# A minibinder interface on a TNase-like domain

A phenylalanine in a target loop marks one edge of this site, beside a hydrophobic surface of valine, leucine and proline. The target is a TNase-like domain-containing protein from Verrucomicrobiales, possibly one domain of it, and the binder is an 81-residue minibinder. All structures and outcomes here come from computation, not measurement.

Target sequence: MWLWIALLFAGWQGWEQVVQKTSSPEREATKVFEVILDAKWHPHRDNDGDSFHLEHGGKVHEFRLYFADCPEKKRHHLNGDRLAEQGRYFGGLSEAETVLVGQRGEAFTRELMSTQPFVVCTKWHKVYNSGRYYAFVIFPDDLDLSAKLVSAGLARIHTGGTTLPDGRDKKAYEQQLKQMEAEARNARRGAWGRL

Starting binder: MSEEEKIKELKKEFKEIAKEKLKQIKKEKLSKLNFKVPSEIEPKFKSGVFALEEEDDYVYWVHYRKIDGSWLLTIYKVKKR

A model of the two together, with the target as the first chain:
């Protein structure tokens, strides 16, 4: 009688409970860039110059640009230090001026992505602490949105870069962006001209 | 040859070949065309995307990638928004 109980236990102990997988429509990171040709601007209150919602294939995903960082478009009680940092970057903008740069960055990005053709290149790498994915947005003139924002004086060059979708080196591209930034500064574009 | 020069030369080769294939796309009214291209230029990252031609209502995009030792190119005809 007791030998049968031992056999049942041995069979049952060999089975382990499977750890719960993610069940949401999240995307898994890839080793190579995926090219999304049919993405469209998706209006959302949280869209801004460097981070926005796009719809493609019947789904909506939120993306965050590599390299570029637009100032905050809105003051709230937790972002004063970040706004001050962003204002210092552009040569000592006031908090109000910094918010205005952020609002212009949002308008710039919205206009371009609502009126111009583009493609999205992404490896579906998540931004830490958010549901956003890093991406490039590439226009027919072979400039990406990060470069356009920097050239317009509407974004700072910030951490969060990578090798480009065509394999250009990250450090070489950062240097190219710094040259475009210097041109924007000399021309007093956007934040560099105090709006 | 630098990595940036390799990428520039590779895109130039692919653009020339893709422009010939674009004639086929327009004649046959295709939305997409795949084809293989020989090239000995090998950048580190074996893929990329560029605009081939822009018309009033469409952009023709090229996506290229290396698969199984060959360069595979796809031309996409994409309607402007």
């Amino acid at each position: 009688m007791w030998l049968w109980i031992a056999l049942l236990f041995a069979g049952w102990q060999g089975w382990e409970q499977v750890v719960q997988k993610t069940s949401s429509p999240e995307r898994e990171a890839t080793k190579v860039f995926e090219v999304i040709l049919d993405a469209k601007w998706h209006p959302h209150r949280d869209n801004d110059g460097d981070s926005f919602h796009l719809e493609h294939g019947g789904k909506v995903h939120e993306f965050r640009l590599y390299f570029a960082d637009c100032p905050e478009k809105k003051r709230h009680h937790l972002n004063g230090d970040r706004l001050a940092e962003q204002g210092r970057y552009f040569g000592g903008l006031s908090e109000a001026e910094t918010v205005l740069v952020g609002q212009r960055g949002e308008a710039f990005t919205r206009e371009l992505m609502s009126t111009q053709p583009f493609v999205v290149c992404t490896k579906w790498h998540k931004v830490y602490n958010s549901g956003r994915y890093y991406a490039f947005v590439i226009f027919p003139d072979d400039l990406d949105l990060s470069a356009k924002l920097v050239s317009a004086g509407l974004a700072r060059i910030h951490t969060g870069g990578t090798t480009l979708p065509d394999g250009r080196d990250k450090k070489a591209y950062e240097q190219q962006l710094k040259q475009m930034e210097a041109e924007a500064r000399n021309a007093r574009r956007g934040a560099w001209g105090r709006l | 040859m630098s990595e940036e020069e390799k990428i520039k030369e590779l895109k130039k080769e692919f653009k020339e070949i893709a422009k010939e294939k674009l004639k086929q796309i327009k004649k046959e009214k295709l939305s997409k065309l795949n084809f293989k291209v020989p090239s000995e230029i090998e950048p580190k990252f074996k893929s990329g995307v560029f605009a081939l031609e822009e018309e009033d209502d469409y952009v023709y995009w090229v996506h290229y990638r290396k698969i199984d030792g060959s360069w595979l190119l796809t031309i996409y005809k994409v309607k402007k928004r």

Each mutant is made from, and compared with, the reference, meaning the best design so far. Residues belong to the binder unless assigned to the target.

## The strands facing the target's valines

Val49 to Ile with Arg65 to Glu improves predicted binding, and both swaps enter the reference. On strand 2, Val49 lies against target Val119, whereas Ile49 meets target Val35 in a shifted pose. Neither side chain at position 65, on strand 3, has a stable partner. The longer hydrophobic reach of isoleucine may help, but the two swaps are not separated.

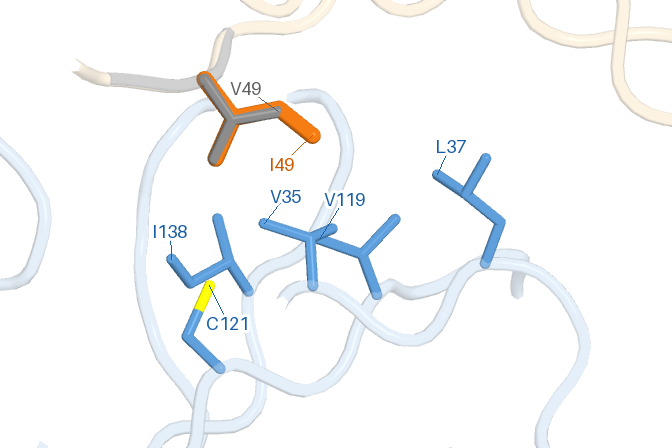
Val49 to Ile, with the old side chain in gray, the new one in orange, and target residues including Val35 and Val119 in blue. Each close-up shows one of several predicted models, with close polar atoms joined by dashes; some don't hold up in repeat predictions, and the text doesn't count them.

With Leu33 to Gln and Leu72 to Phe, predicted binding is essentially unchanged, and neither is kept. These positions, on strands 1 and 4, make no lasting target contact before or after. The pose adjusts and adds packing elsewhere, including Val78 against target Leu37, without evident benefit.

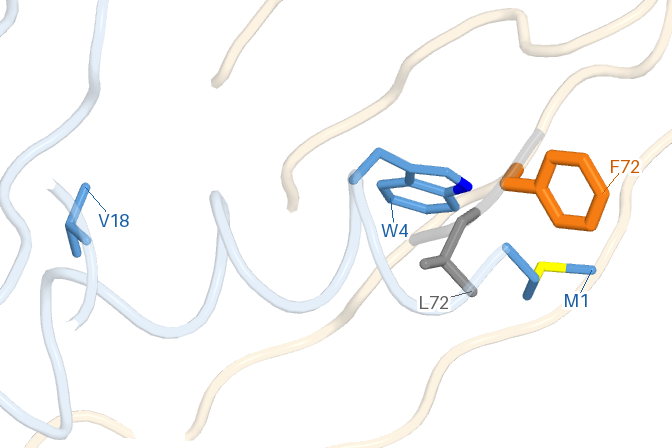
Leu72 to Phe, shown with target Met1, Trp4 and Val18.

Ser47 to Gln and His63 to Leu together improve predicted binding, giving a new reference. Ser47, on strand 2, only grazes target Pro165 and Asp166. The longer glutamine rests against target Lys31 and hydrogen-bonds to the backbone of target Val32 and Phe33, a natural role for an amide beside a loop. On strand 3, leucine turns histidine's marginal contact with target Val35 into hydrophobic packing. Either swap could contribute.

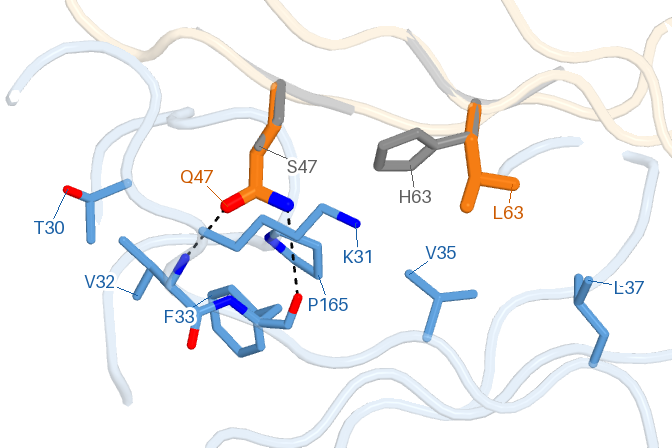
Ser47 to Gln and His63 to Leu, with target Lys31, Val32, Phe33 and Val35.

Gln47 to Val with Ile49 to Val reduces predicted binding, so the reference stands. Val47 has no amide to bond with the target backbone, and Val49 slips off target Val35 and Val119 as the binder moves. Polar and hydrophobic contacts are thus lost together.

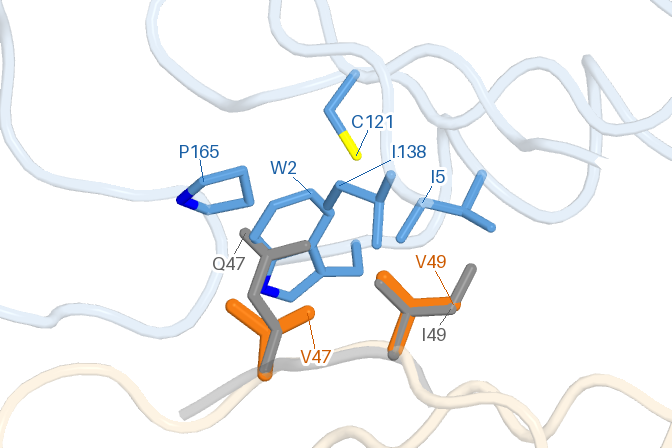
Gln47 to Val and Ile49 to Val, with target Cys121, Ile138 and Pro165.

For Gln47 to Met and Leu63 to Pro, predicted binding is reduced, and both are discarded. Methionine reaches target Phe33 but does not replace the hydrogen bonds. Proline gives up target Val35 and, lacking a backbone NH, may also disturb strand 3.

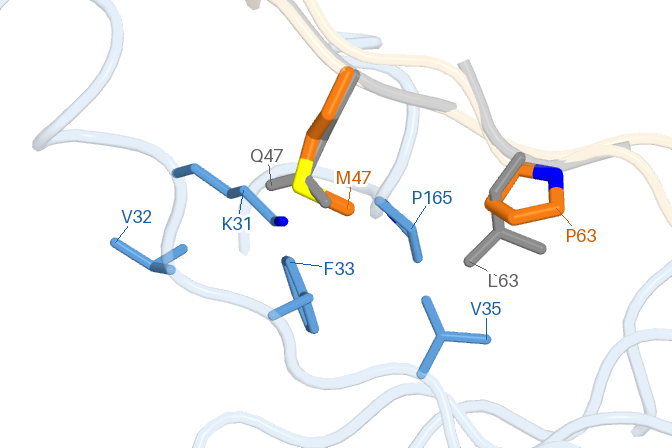
Gln47 to Met and Leu63 to Pro, with target Lys31, Val32, Phe33 and Val35.

Ile17 to Ala with Glu65 to Arg leaves predicted binding about the same, and the reference is retained. Position 17, in the helix, has no steady contact either way, and arginine drops the faint contact of Glu65 with target Ala29 and Lys31. Gln47 loses target Lys31 and Val32 but keeps its bond to target Phe33. Restoring arginine at no clear cost suggests that the charge at position 65 matters little.

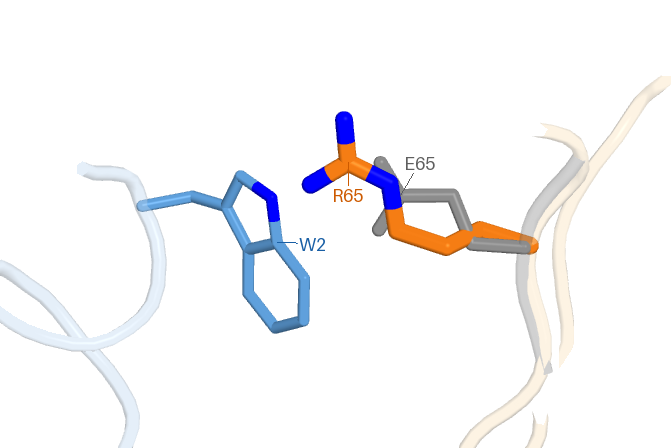
Glu65 to Arg, shown with target Trp2.

## The hydrophobic center and its surroundings

Val37 to Ile and Leu63 to Phe reduce predicted binding and are not kept. Position 37, on strand 1, engages the target in neither form. Phe63 still meets target Val35, but the pose shifts, separating Phe45 from target Val32 and Gln47 from target Lys31 and Val32. The ring may be too bulky, although the same losses are tolerated in the preceding mutant.

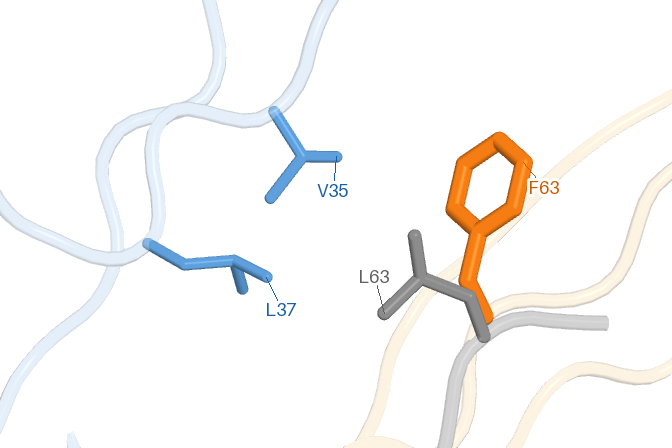
Leu63 to Phe, with target Val35 and Leu37.

With Glu4 to Val and Trp61 to Val, predicted binding is sharply reduced, and the mutant is dropped. In the reference, Trp61 on strand 3 spreads across target Leu37, Phe118, Val119, Phe139 and Pro140. Glu4, in the helix, lies against target Arg168 and hydrogen-bonds to the backbone of target Asp169. The mutant cannot be placed reliably on the target. Valine covers far less surface than an indole ring, a likely cause, but losing Glu4 may also count.

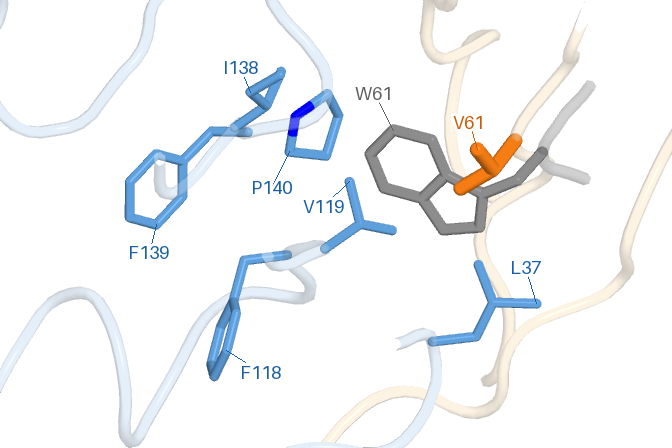
Trp61 to Val, with target Leu37, Phe118, Val119, Phe139 and Pro140.

Ile17 to Glu with Leu63 to Ser leaves predicted binding roughly level, and the reference stays. Position 17 still lacks a partner, serine lets go of target Val35, and Ile49 loses target Val119. The packing of Leu63 therefore seems dispensable, which points indirectly to Gln47 as the larger contributor to their joint gain.

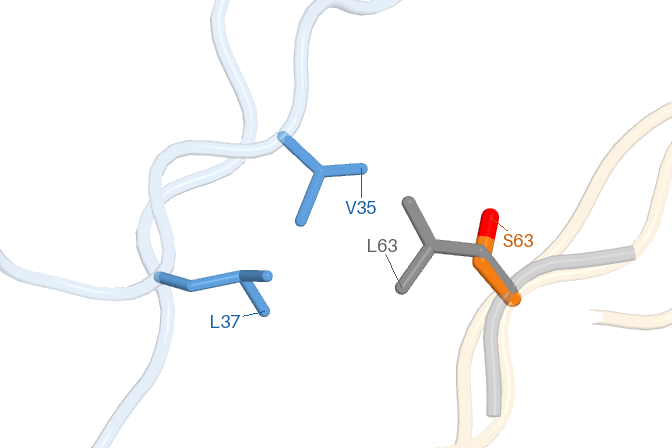
Leu63 to Ser, with target Val35 and Leu37.

Val37 to Glu and Glu54 to Lys greatly reduce predicted binding and are set aside. Position 37 gains no contact, while Lys54 on strand 2 loses glutamate's light touch on target Pro117 and Pro140. The pose shifts, and Phe45 and Gln47 lose some contacts. These modest changes do not explain so large a drop.

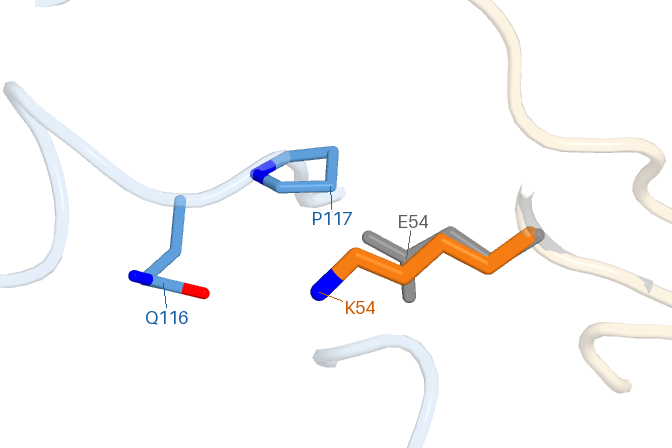
Glu54 to Lys, with target Gln116 and Pro117.

After Ile49 to Val and Glu65 to Gln, predicted binding is effectively unchanged, and neither is adopted. Valine here reaches target Val35 and Val119 just as isoleucine does, while Gln65 has no lasting partner. This tolerance suggests that the earlier double valine mutant suffers mainly from losing Gln47.

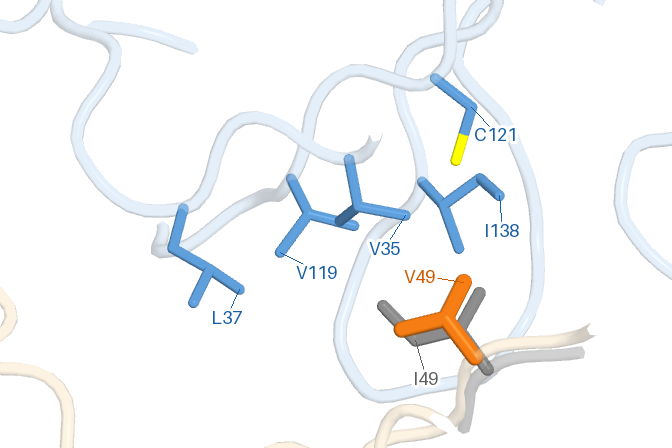
Ile49 to Val, with target Val35, Leu37 and Val119.

## Strand 4, the loops and the rim

Ile17 to Trp with Pro38 to Tyr reduces predicted binding, leaving the reference in place. Neither the helix position nor the loop position holds a target contact before or after. The pose moves and Phe45 and Gln47 loosen, but that also occurs in neutral mutants, so the contacts leave the cause unclear.

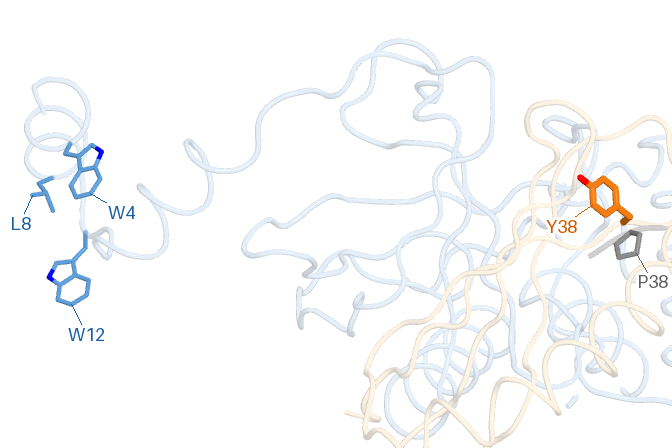
Pro38 to Tyr, shown with target Trp4, Leu8 and Trp12.

Tyr76 to Lys, made alone, improves predicted binding and joins the reference. On strand 4, both side chains lie against target Leu37, lysine presumably through its aliphatic stem. In the shifted pose, Leu63 and Val78 also reach target Leu37, and Lys46 meets target Thr30. A slim, flexible chain in place of a rigid ring may let the sheet settle more closely.

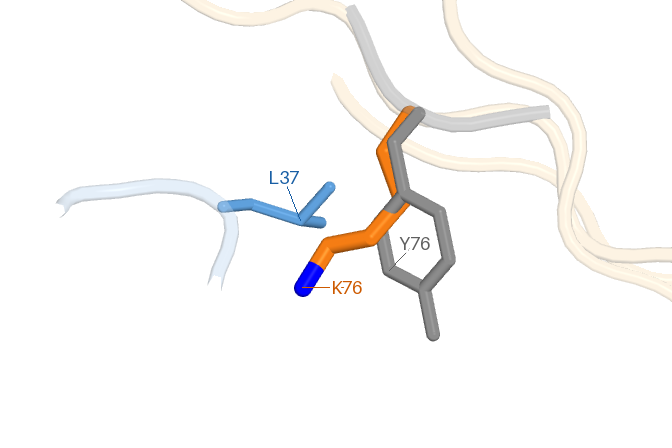
Tyr76 to Lys, with target Leu37.

With Gly48 to Trp and Gly69 to Tyr, predicted binding is reduced, so both glycines stay. Gly48, on strand 2, skims target Pro165 and Asp166, and the much larger tryptophan only brushes the latter. In the loop, Tyr69 loses glycine's backbone hydrogen bond to target Glu26. The helix also sheds packing on target Asp166, Gly167 and Arg168, suggesting that the added bulk displaces the binder.

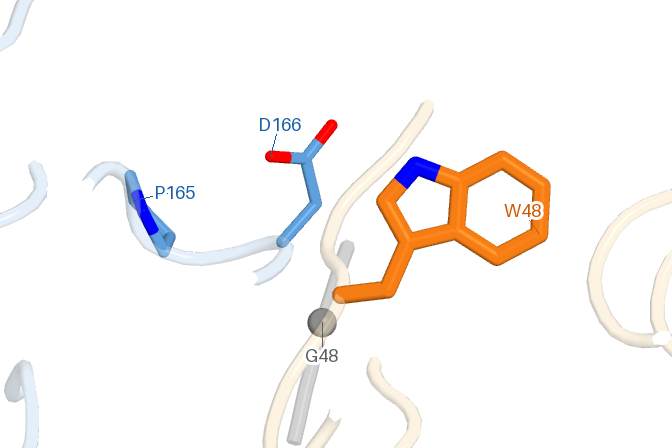
Gly48 to Trp, with target Pro165 and Asp166.

Ala51 to Val and Lys66 to Asn strongly reduce predicted binding and are rejected. On strand 2, valine contacts target Pro140 as alanine does. On strand 3, Asn66 keeps lysine's slight contact with target Thr30 but not with target Glu26. The pose holds, although Glu4 and Ile7 no longer rest on target Arg168. Crowding at position 51 or loss of charge attraction at position 66 could be responsible, but the contacts do not settle it.

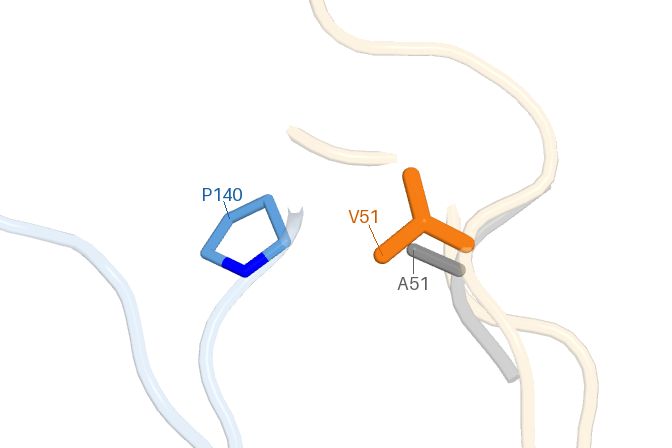
Ala51 to Val, with target Pro140.

For Glu54 to Lys and Ile67 to Arg, predicted binding is greatly reduced, and the reference holds. Glu54 sits against target Pro140, whereas lysine only skirts target Gln116 and Pro117. Arg67, on strand 3, loses isoleucine's marginal contact with target Glu26, and Lys46 parts from target Thr30. Both mutants carrying Lys54 fare very poorly, which implicates the charge reversal, although it is never tested alone.

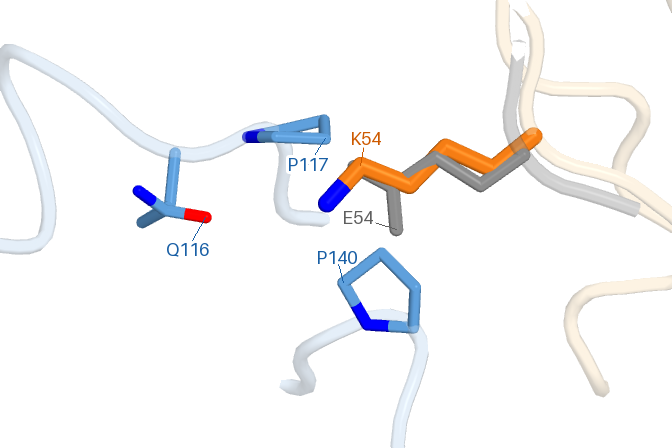
Glu54 to Lys, with target Gln116, Pro117 and Pro140.

## The assembled interface

The best design carries Ser47 to Gln, Val49 to Ile, His63 to Leu, Arg65 to Glu and Tyr76 to Lys. Its predicted binding is greatly improved over the start, and its interface is modelled with confidence.

Final binder: MSEEEKIKELKKEFKEIAKEKLKQIKKEKLSKLNFKVPSEIEPKFKQGIFALEEEDDYVYWVLYEKIDGSWLLTIKKVKKR

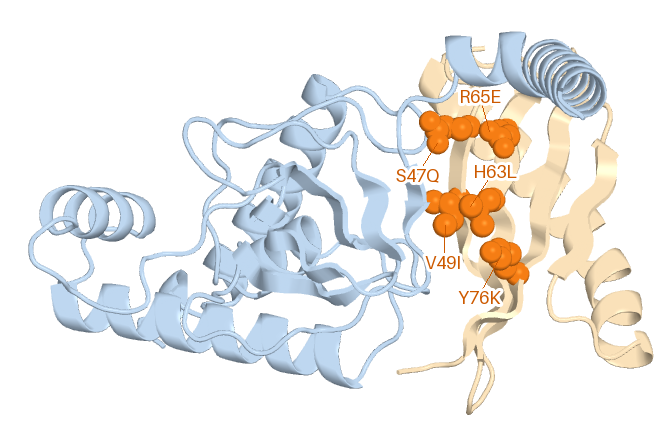
The whole final complex, with the target in pale blue, the binder in pale orange, and side chains that differ from the start as orange spheres.

The predictions favor a broad aromatic side chain at position 61, covering the target's hydrophobic patch around Leu37, Val119 and Pro140. Beside it, they favor glutamine at 47 to bond with the target backbone at Val32 and Phe33, isoleucine or valine at 49, and lysine over tyrosine at 76 against target Leu37. Position 63 accepts leucine or serine. The best design also retains Phe45 against target Phe33 and Pro165, and Glu4, Ile7 and Lys11 along the target loop from Asp166 to Asp169.

The evidence on what to avoid comes from paired swaps and is less certain. The predictions most strongly disfavor mutants with a small side chain at 61, lysine at 54, or valine at 51 combined with asparagine at 66. They also weigh against hydrophobic replacements for Gln47, proline or phenylalanine at 63, and bulky rings in place of Gly48 and Gly69 or of Ile17 and Pro38.